Pairing a minibinder with a strand of ribosomal protein S6

An exposed β-strand poses an awkward chemical problem. Its backbone amides and carbonyls already form hydrogen bonds with water, so a binder must replace those bonds precisely while also accommodating the oily and charged side chains nearby. This site on ribosomal protein S6 from Glaucocystis offered such a strand, flanked by a helix and a loop, to a 72-residue minibinder. All structures and binding outcomes here were computational predictions, not measured in an experiment.

Target sequence: MSITTLKKLQNLNDYETVYILKPDLTASSIMEDIQKYQSLLLEKGADKFIIQNRGKCELVNPVNKFTYGVYVQMNYKAEGKIISLLEKALRLNENVLRFLTIKK

Starting binder: GEIYQIMGGRYVSKDPEEALKEFLKEQRPAIKKFLEENGLTLKPEDLKPRVKRYKDKKGNYIYIVWVPILKN

Here is the predicted structure of the unmutated complex.
Amino acid sequence: MSITTLKKLQNLNDYETVYILKPDLTASSIMEDIQKYQSLLLEKGADKFIIQNRGKCELVNPVNKFTYGVYVQMNYKAEGKIISLLEKALRLNENVLRFLTIKK
Amino acid sequence: GEIYQIMGGRYVSKDPEEALKEFLKEQRPAIKKFLEENGLTLKPEDLKPRVKRYKDKKGNYIYIVWVPILKN
Repeated sequence: MSITTLKKLQNLNDYETVYILKPDLTASSIMEDIQKYQSLLLEKGADKFIIQNRGKCELVNPVNKFTYGVYVQMNYKAEGKIISLLEKALRLNENVLRFLTIKK
Repeated sequence: GEIYQIMGGRYVSKDPEEALKEFLKEQRPAIKKFLEENGLTLKPEDLKPRVKRYKDKKGNYIYIVWVPILKN
């Protein structure tokens, strides 16, 4: 069995995680948070990831006193077990107002 | 600057140059589309991909390759 074939035998699902950051973060802080979750995905075996800074958008449902937020969208292939780790990290981050993961 | 997009993948390969070539081949259409939609002038081959290596339990090298696309 080739090395490429071993990679293809992994049971990876398609996920989309959107998280919303506080609107008053600096570009440098936004980059740090994006890179933190990128690193988590990489370390836990995620593949074919696309991470998009969608910019500041008005929130449909305000979170506390925030009516705007910076939307970050991540699309990736991963084992289901990493979702709880990712969401735990998002939940602990004071800059994250809201997040949602969808299995596609 | 600000990050527009990060795109990446995992590649099992003998060396990092091979992993990088595979990444660029797979991702070039998406990179080209992104650059065109945002009016950016960088060519996909001018991007500066990052590479990180892992070794699995069986001794295979796994290369993680990604490219950040930054706003000026």

In the starting model, the binder's first strand ran alongside the target's, with binder Y4, I6 and G8 making backbone hydrogen bonds to target N53, I51 and F49, respectively. Each round was compared with the baseline, the best design up to that point, and every change named is in the binder.

Round 1 introduced Y54R, on the second strand, and the modelled interface improved greatly. The tyrosine had only grazed target E43, whereas arginine formed a salt bridge with it. A long, positively charged side chain probably suited this helix carboxylate better than a neutral ring did. Y54R entered the baseline.

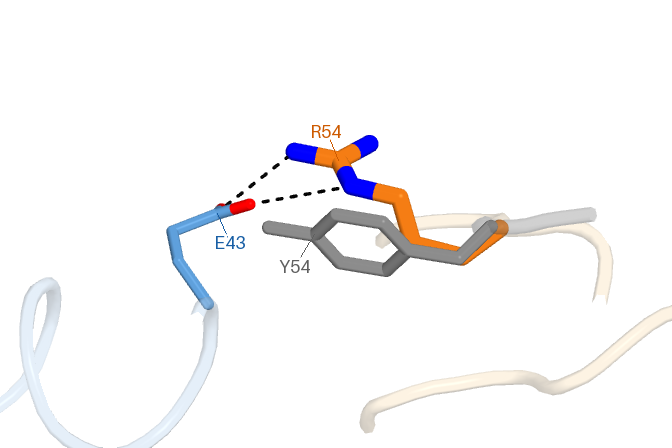
Y54R beside target E43, with the old side chain in gray, the new one in orange and the target in blue. The close-ups each come from a single predicted structure, whose polar contacts are dashed; the text goes by what most predictions agree on, which may be fewer bonds.

In round 2, I6V/L70F underperformed in silico. Valine kept the contact with target Q38 and the backbone bond to I51, while position 70, on the third strand and previously without a steady partner, reached target M31. The smaller valine may have filled its space less well, but the contacts did not reveal which change was costly.

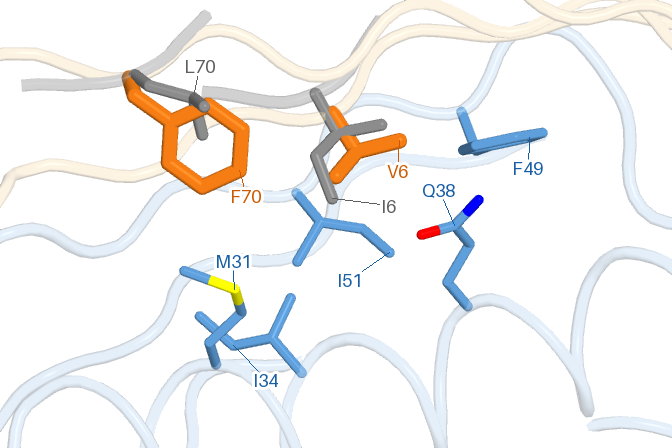
I6V/L70F with target M31, I34, Q38, F49 and I51.

Round 3 combined Q5Y/M7N on the first strand, and the calculation strongly disfavored it. Binder Q5 had rested against target I50 and Q52, and M7 against I50. The variant could not be placed reliably on the target, leaving no new contacts to explain the result.

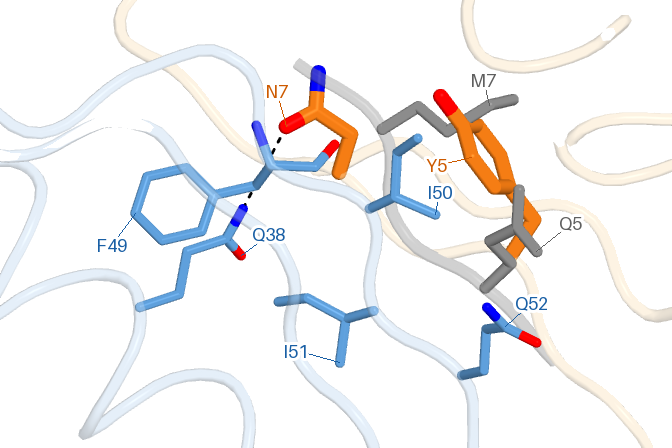
Q5Y/M7N with target Q38, F49, I50, I51 and Q52.

Y4H/E26G, in round 4, was predicted to be severely damaging. Binder Y4 had paired with target N53 through its backbone, and E26, on the first helix, had formed a salt bridge with target K48. No dependable binding arrangement emerged. Glycine removes that charge and tends to destabilize helices, though the histidine could also have contributed.

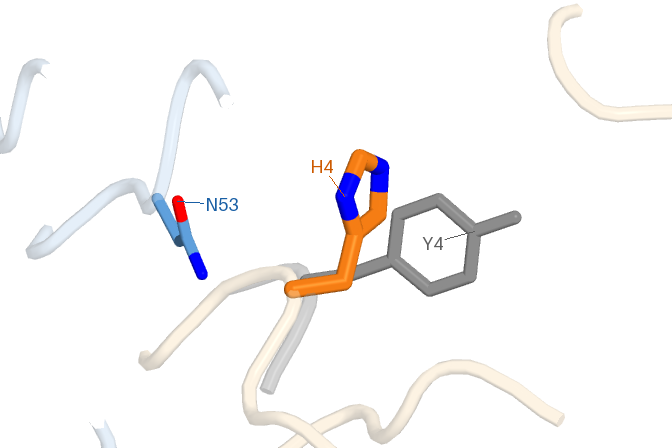
Y4H beside target N53.

With Y4L/M7N in round 5, the modelled interface improved. Leucine preserved the backbone bond to target N53, which evidently did not require an aromatic ring. Asparagine only brushed target F49 and I50, where methionine had leaned on I50, so the contacts offered no obvious source for the gain. Both changes joined the baseline, showing that M7N could be accommodated in different company from round 3.

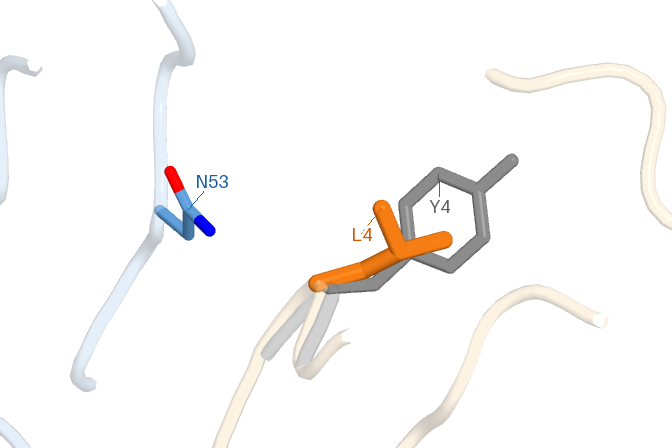
Y4L beside target N53.

Round 6 tested I3W/G8N, which underperformed badly in silico. Binder I3 had touched target M31 and bonded to N53 through its backbone, while G8 had paired with target F49. The variant's position on the target was uncertain. Both changes added bulk along the pairing strand, and either might have obstructed it.

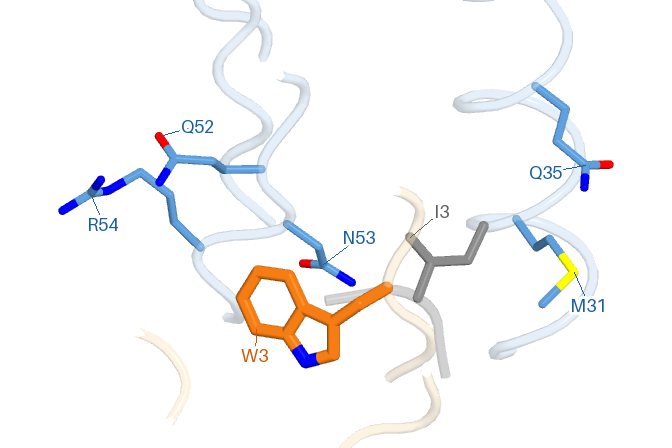
I3W laid onto the earlier design's pose, with target M31, Q35, Q52, N53 and R54.

Round 7 made the single change G8R, and it was strongly disfavored by the calculation. The glycine's backbone pairing with target F49 gave way to a model with no trustworthy placement. Glycine has no side chain and unusual backbone freedom, so the strands may have needed either its small size or its flexibility to meet here.

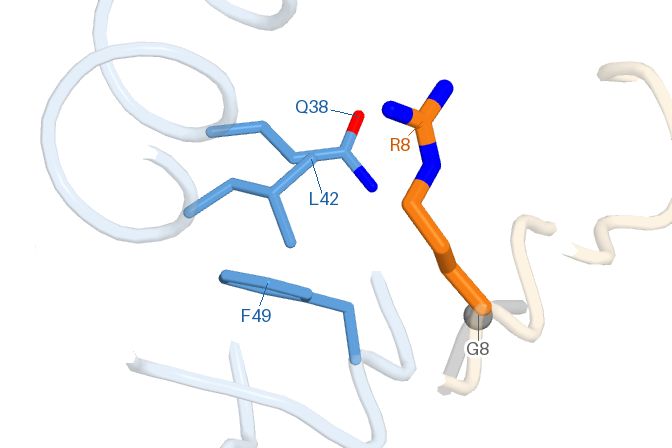
G8R with target Q38, L42 and F49.

K52R, in round 8, was predicted to be tolerated, with essentially no difference from the baseline. Lysine and arginine at this second-strand position both formed a salt bridge with target E43, suggesting that either positive group would serve. The baseline kept its lysine.

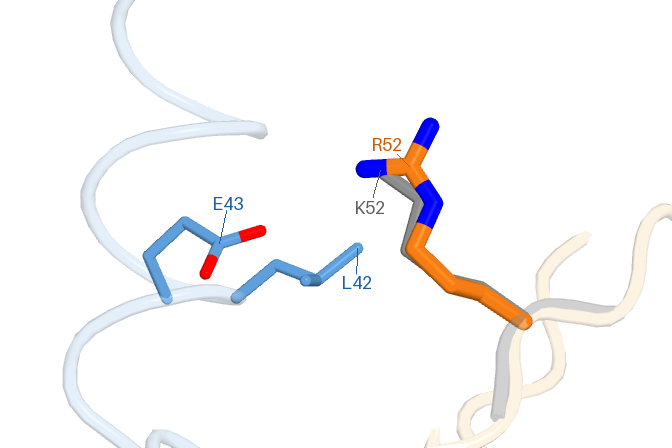
K52R with target L42 and E43.

Round 9 brought G8D/R10M, and the modelled interface deteriorated sharply. Binder R10 had lain along the target loop at G45, A46 and D47, hydrogen bonding to D47 through its own backbone and to the backbone of L42 through its side chain. Methionine cannot donate that side-chain bond. However, the variant had no credible docked structure, and losing G8 could have been enough by itself.

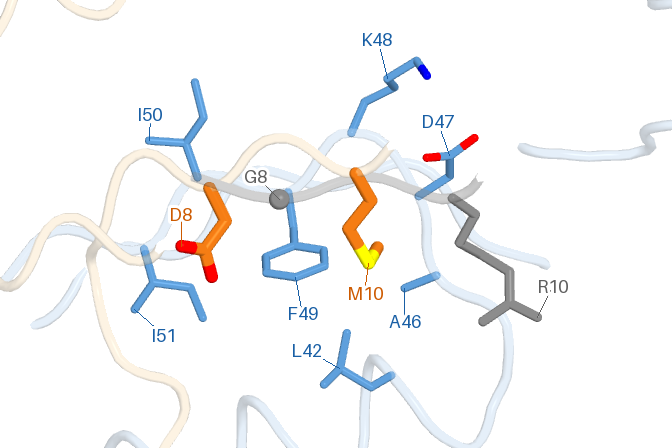
G8D/R10M laid onto the earlier design's pose, with target L42 and A46 through I51.

In round 10, G8V/E26W was predicted to be highly damaging. It replaced the glycine paired with target F49 and the glutamate bridged to target K48, and the binder's placement became unreliable. Valine normally suits strands, but that preference did not rescue this combination. The costs of the two changes could not be separated.

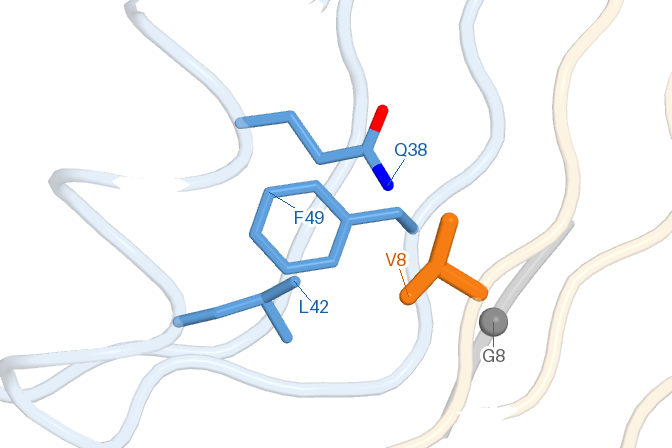
G8V with target Q38, L42 and F49.

Round 11 paired I6F/W66Y, which fell far below the baseline in silico. Binder I6 had sat against target Q38, and W66, on the third strand, had covered target L42 and F49. The calculation found no convincing complex. Enlarging one side chain while shrinking the other may have spoiled their fit around this largely nonpolar patch.

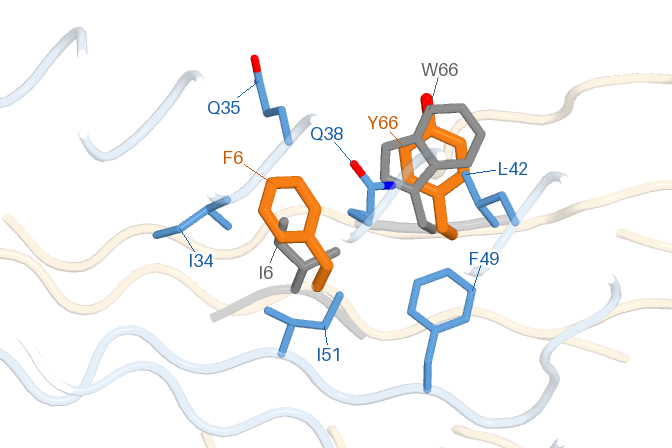
I6F/W66Y with target I34, Q35, Q38, L42, F49 and I51.

The calculation also heavily disfavored N7M/G9L in round 12. Binder N7 had lightly touched target F49 and I50, and G9 had skimmed D47, K48 and F49. No reliable arrangement remained. Since methionine had occupied position 7 in earlier baselines, crowding by L9 was the likelier explanation, though it was not tested alone.

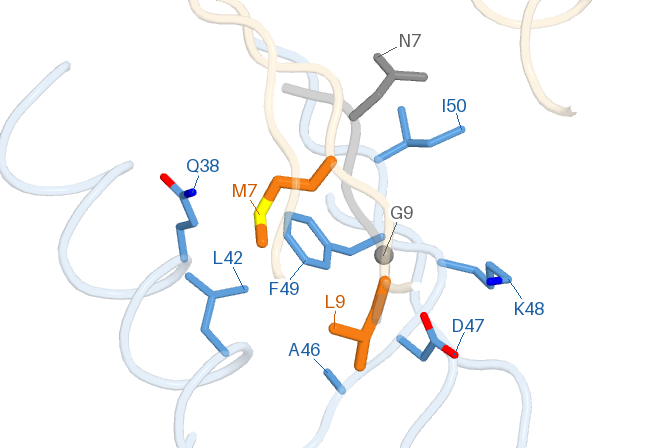
N7M/G9L laid onto the earlier design's pose, with target Q38, L42 and A46 through I50.

Q5H/I6W followed in round 13, and the modelled interface deteriorated severely. Binder Q5 had contacted target I50 and hydrogen bonded to Q52, next to the backbone pairing of I6 with target I51. The variant could not be docked with any certainty. As in round 11, a large ring at position 6 was a plausible but unproven obstacle.

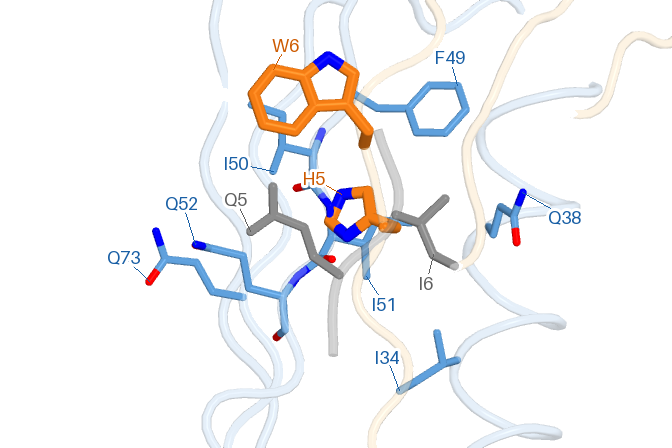
Q5H/I6W laid onto the earlier design's pose, with target I34, Q38 and F49 through Q52.

Round 14 tried I3F, which underperformed in silico. Phenylalanine retained the contact with target M31 and the backbone bond to N53, and extended its packing to I34, I51 and N53. Elsewhere, binder E2 lost a hydrogen bond to target N53, and binder K52 lost its salt bridge to target E43. The ring may have gained its extra contacts by nudging the binder out of position.

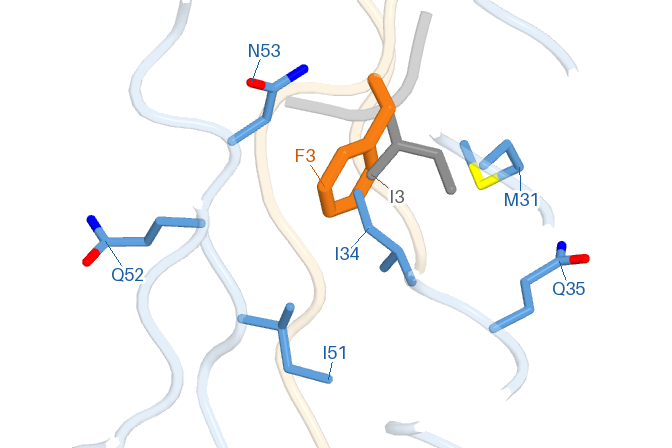
I3F with target M31, I34, Q35, I51, Q52 and N53.

In round 15, I3L/Q5Y was predicted to be advantageous. Leucine reached target I34 as well as M31 and kept the backbone bond to N53. Tyrosine lay against target I50 and Q52, giving up the glutamine's hydrogen bond. Binder I6 also gained contact with target F49 and I51, and binder I64 with F49, suggesting a snugger nonpolar fit overall. Both changes entered the baseline. Q5Y had fared poorly in round 3, when positions 3 and 4 were different, so its effect probably depended on its neighbors.

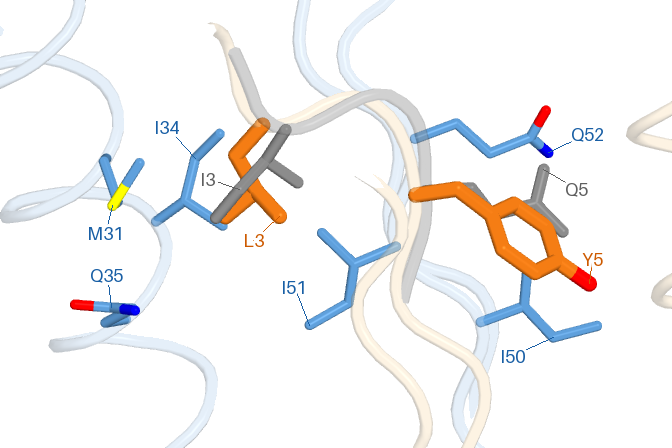
I3L/Q5Y with target M31, I34, Q35, I50, I51 and Q52.

Round 16 introduced P68Y on the third strand, and the modelled interface was essentially unchanged. Neither proline nor tyrosine made lasting contact with the target, which probably explained the indifference. The change was not kept.

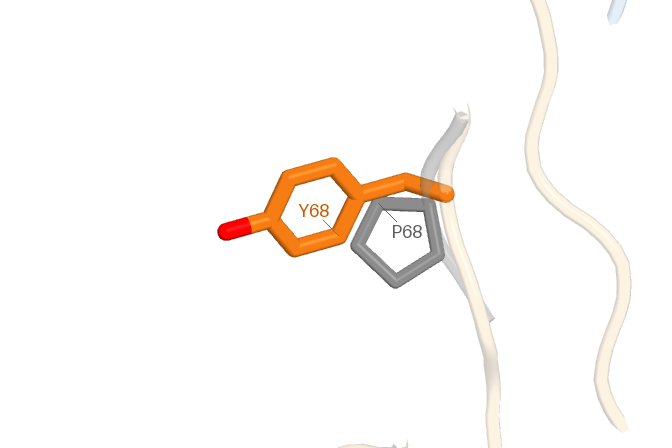
P68Y, with no target residue close enough to be drawn.

I6L, in round 17, was strongly disfavored by the calculation. Leucine touched the same target residues as isoleucine, Q38, F49 and I51, and preserved the backbone bond to I51, so the contacts did not explain the drop. Isoleucine branches closer to the backbone and favors strands more, and that particular shape may have mattered.

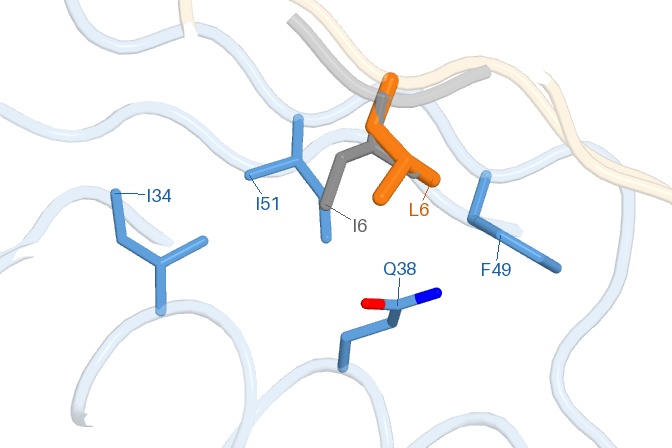
I6L with target I34, Q38, F49 and I51.

Round 18 combined I6V/I64Y, and the modelled interface deteriorated substantially. Valine kept the backbone bond to target I51 but lost the packing against Q38, F49 and I51. On the third strand, Y64 stayed against target L42 and bonded to its backbone, but lost F49. Binder R10 meanwhile lost its own bond to that backbone and its contact with target A46, and the salt bridge from binder R54 to target E43 disappeared. The tyrosine may have displaced R10, although the shorter valine could share the blame.

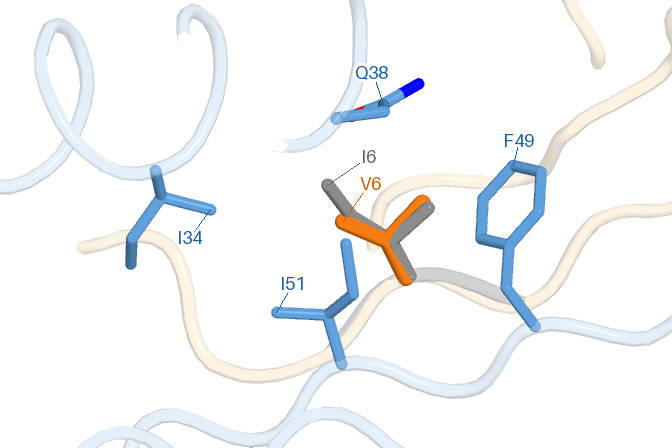
I6V with target I34, Q38, F49 and I51.

Round 19 tested L4I/R10I, which was predicted to be very damaging. Binder L4 had paired with target N53, and R10 had followed the loop and bonded to the backbone of target L42. The model no longer located the binder dependably. Isoleucine lacks arginine's reach and hydrogen bond donors, making R10I a reasonable suspect, but L4I could not be cleared.

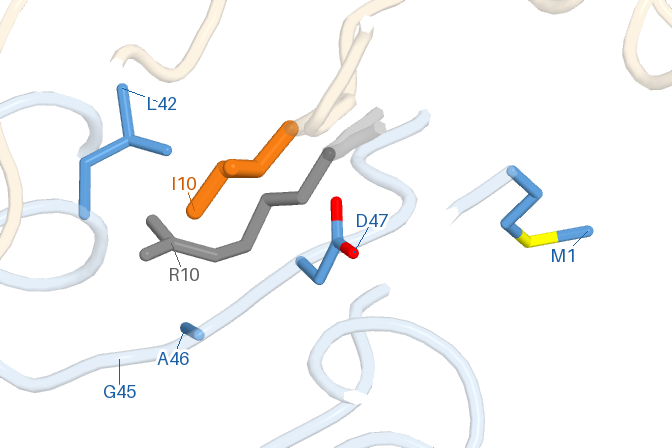
R10I with target M1, L42, G45, A46 and D47.

The best design overall came from round 15 and carried I3L/Y4L/Q5Y/M7N/Y54R. It far outperformed the starting binder in silico, and its interface was predicted with confidence.

Final binder: GELLYINGGRYVSKDPEEALKEFLKEQRPAIKKFLEENGLTLKPEDLKPRVKRRKDKKGNYIYIVWVPILKN

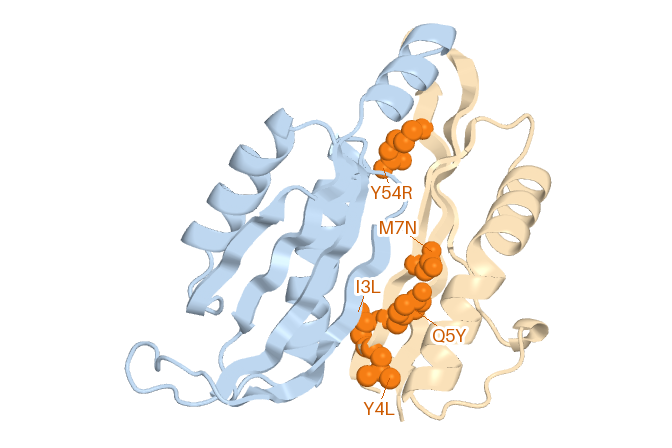
The final complex, with the target in pale blue, the binder in pale orange and the side chains that differ from the start as orange spheres.

For this target, the predictions favored a binder strand paired through positions 4, 6 and 8 with target N53, I51 and F49. Around it, they favored closely fitted side chains: leucine at 3 against target M31 and I34, tyrosine at 5 over I50 and Q52, and isoleucine at 6 against Q38, F49 and I51, with binder I64 and W66 covering target L42 and F49. The clearest single gain came from arginine at 54, opposite target E43. Binder R10 along the loop and E26 opposite target K48 also appeared worth keeping, although neither was changed alone.

The calculations argued against replacing G8, reshaping I6 even to leucine, or putting an aromatic ring at position 3, and more tentatively against bulk at position 9. What they favored was an unobstructed backbone pairing, nonpolar side chains of the appropriate shape beside it, and complementary charges at the rim.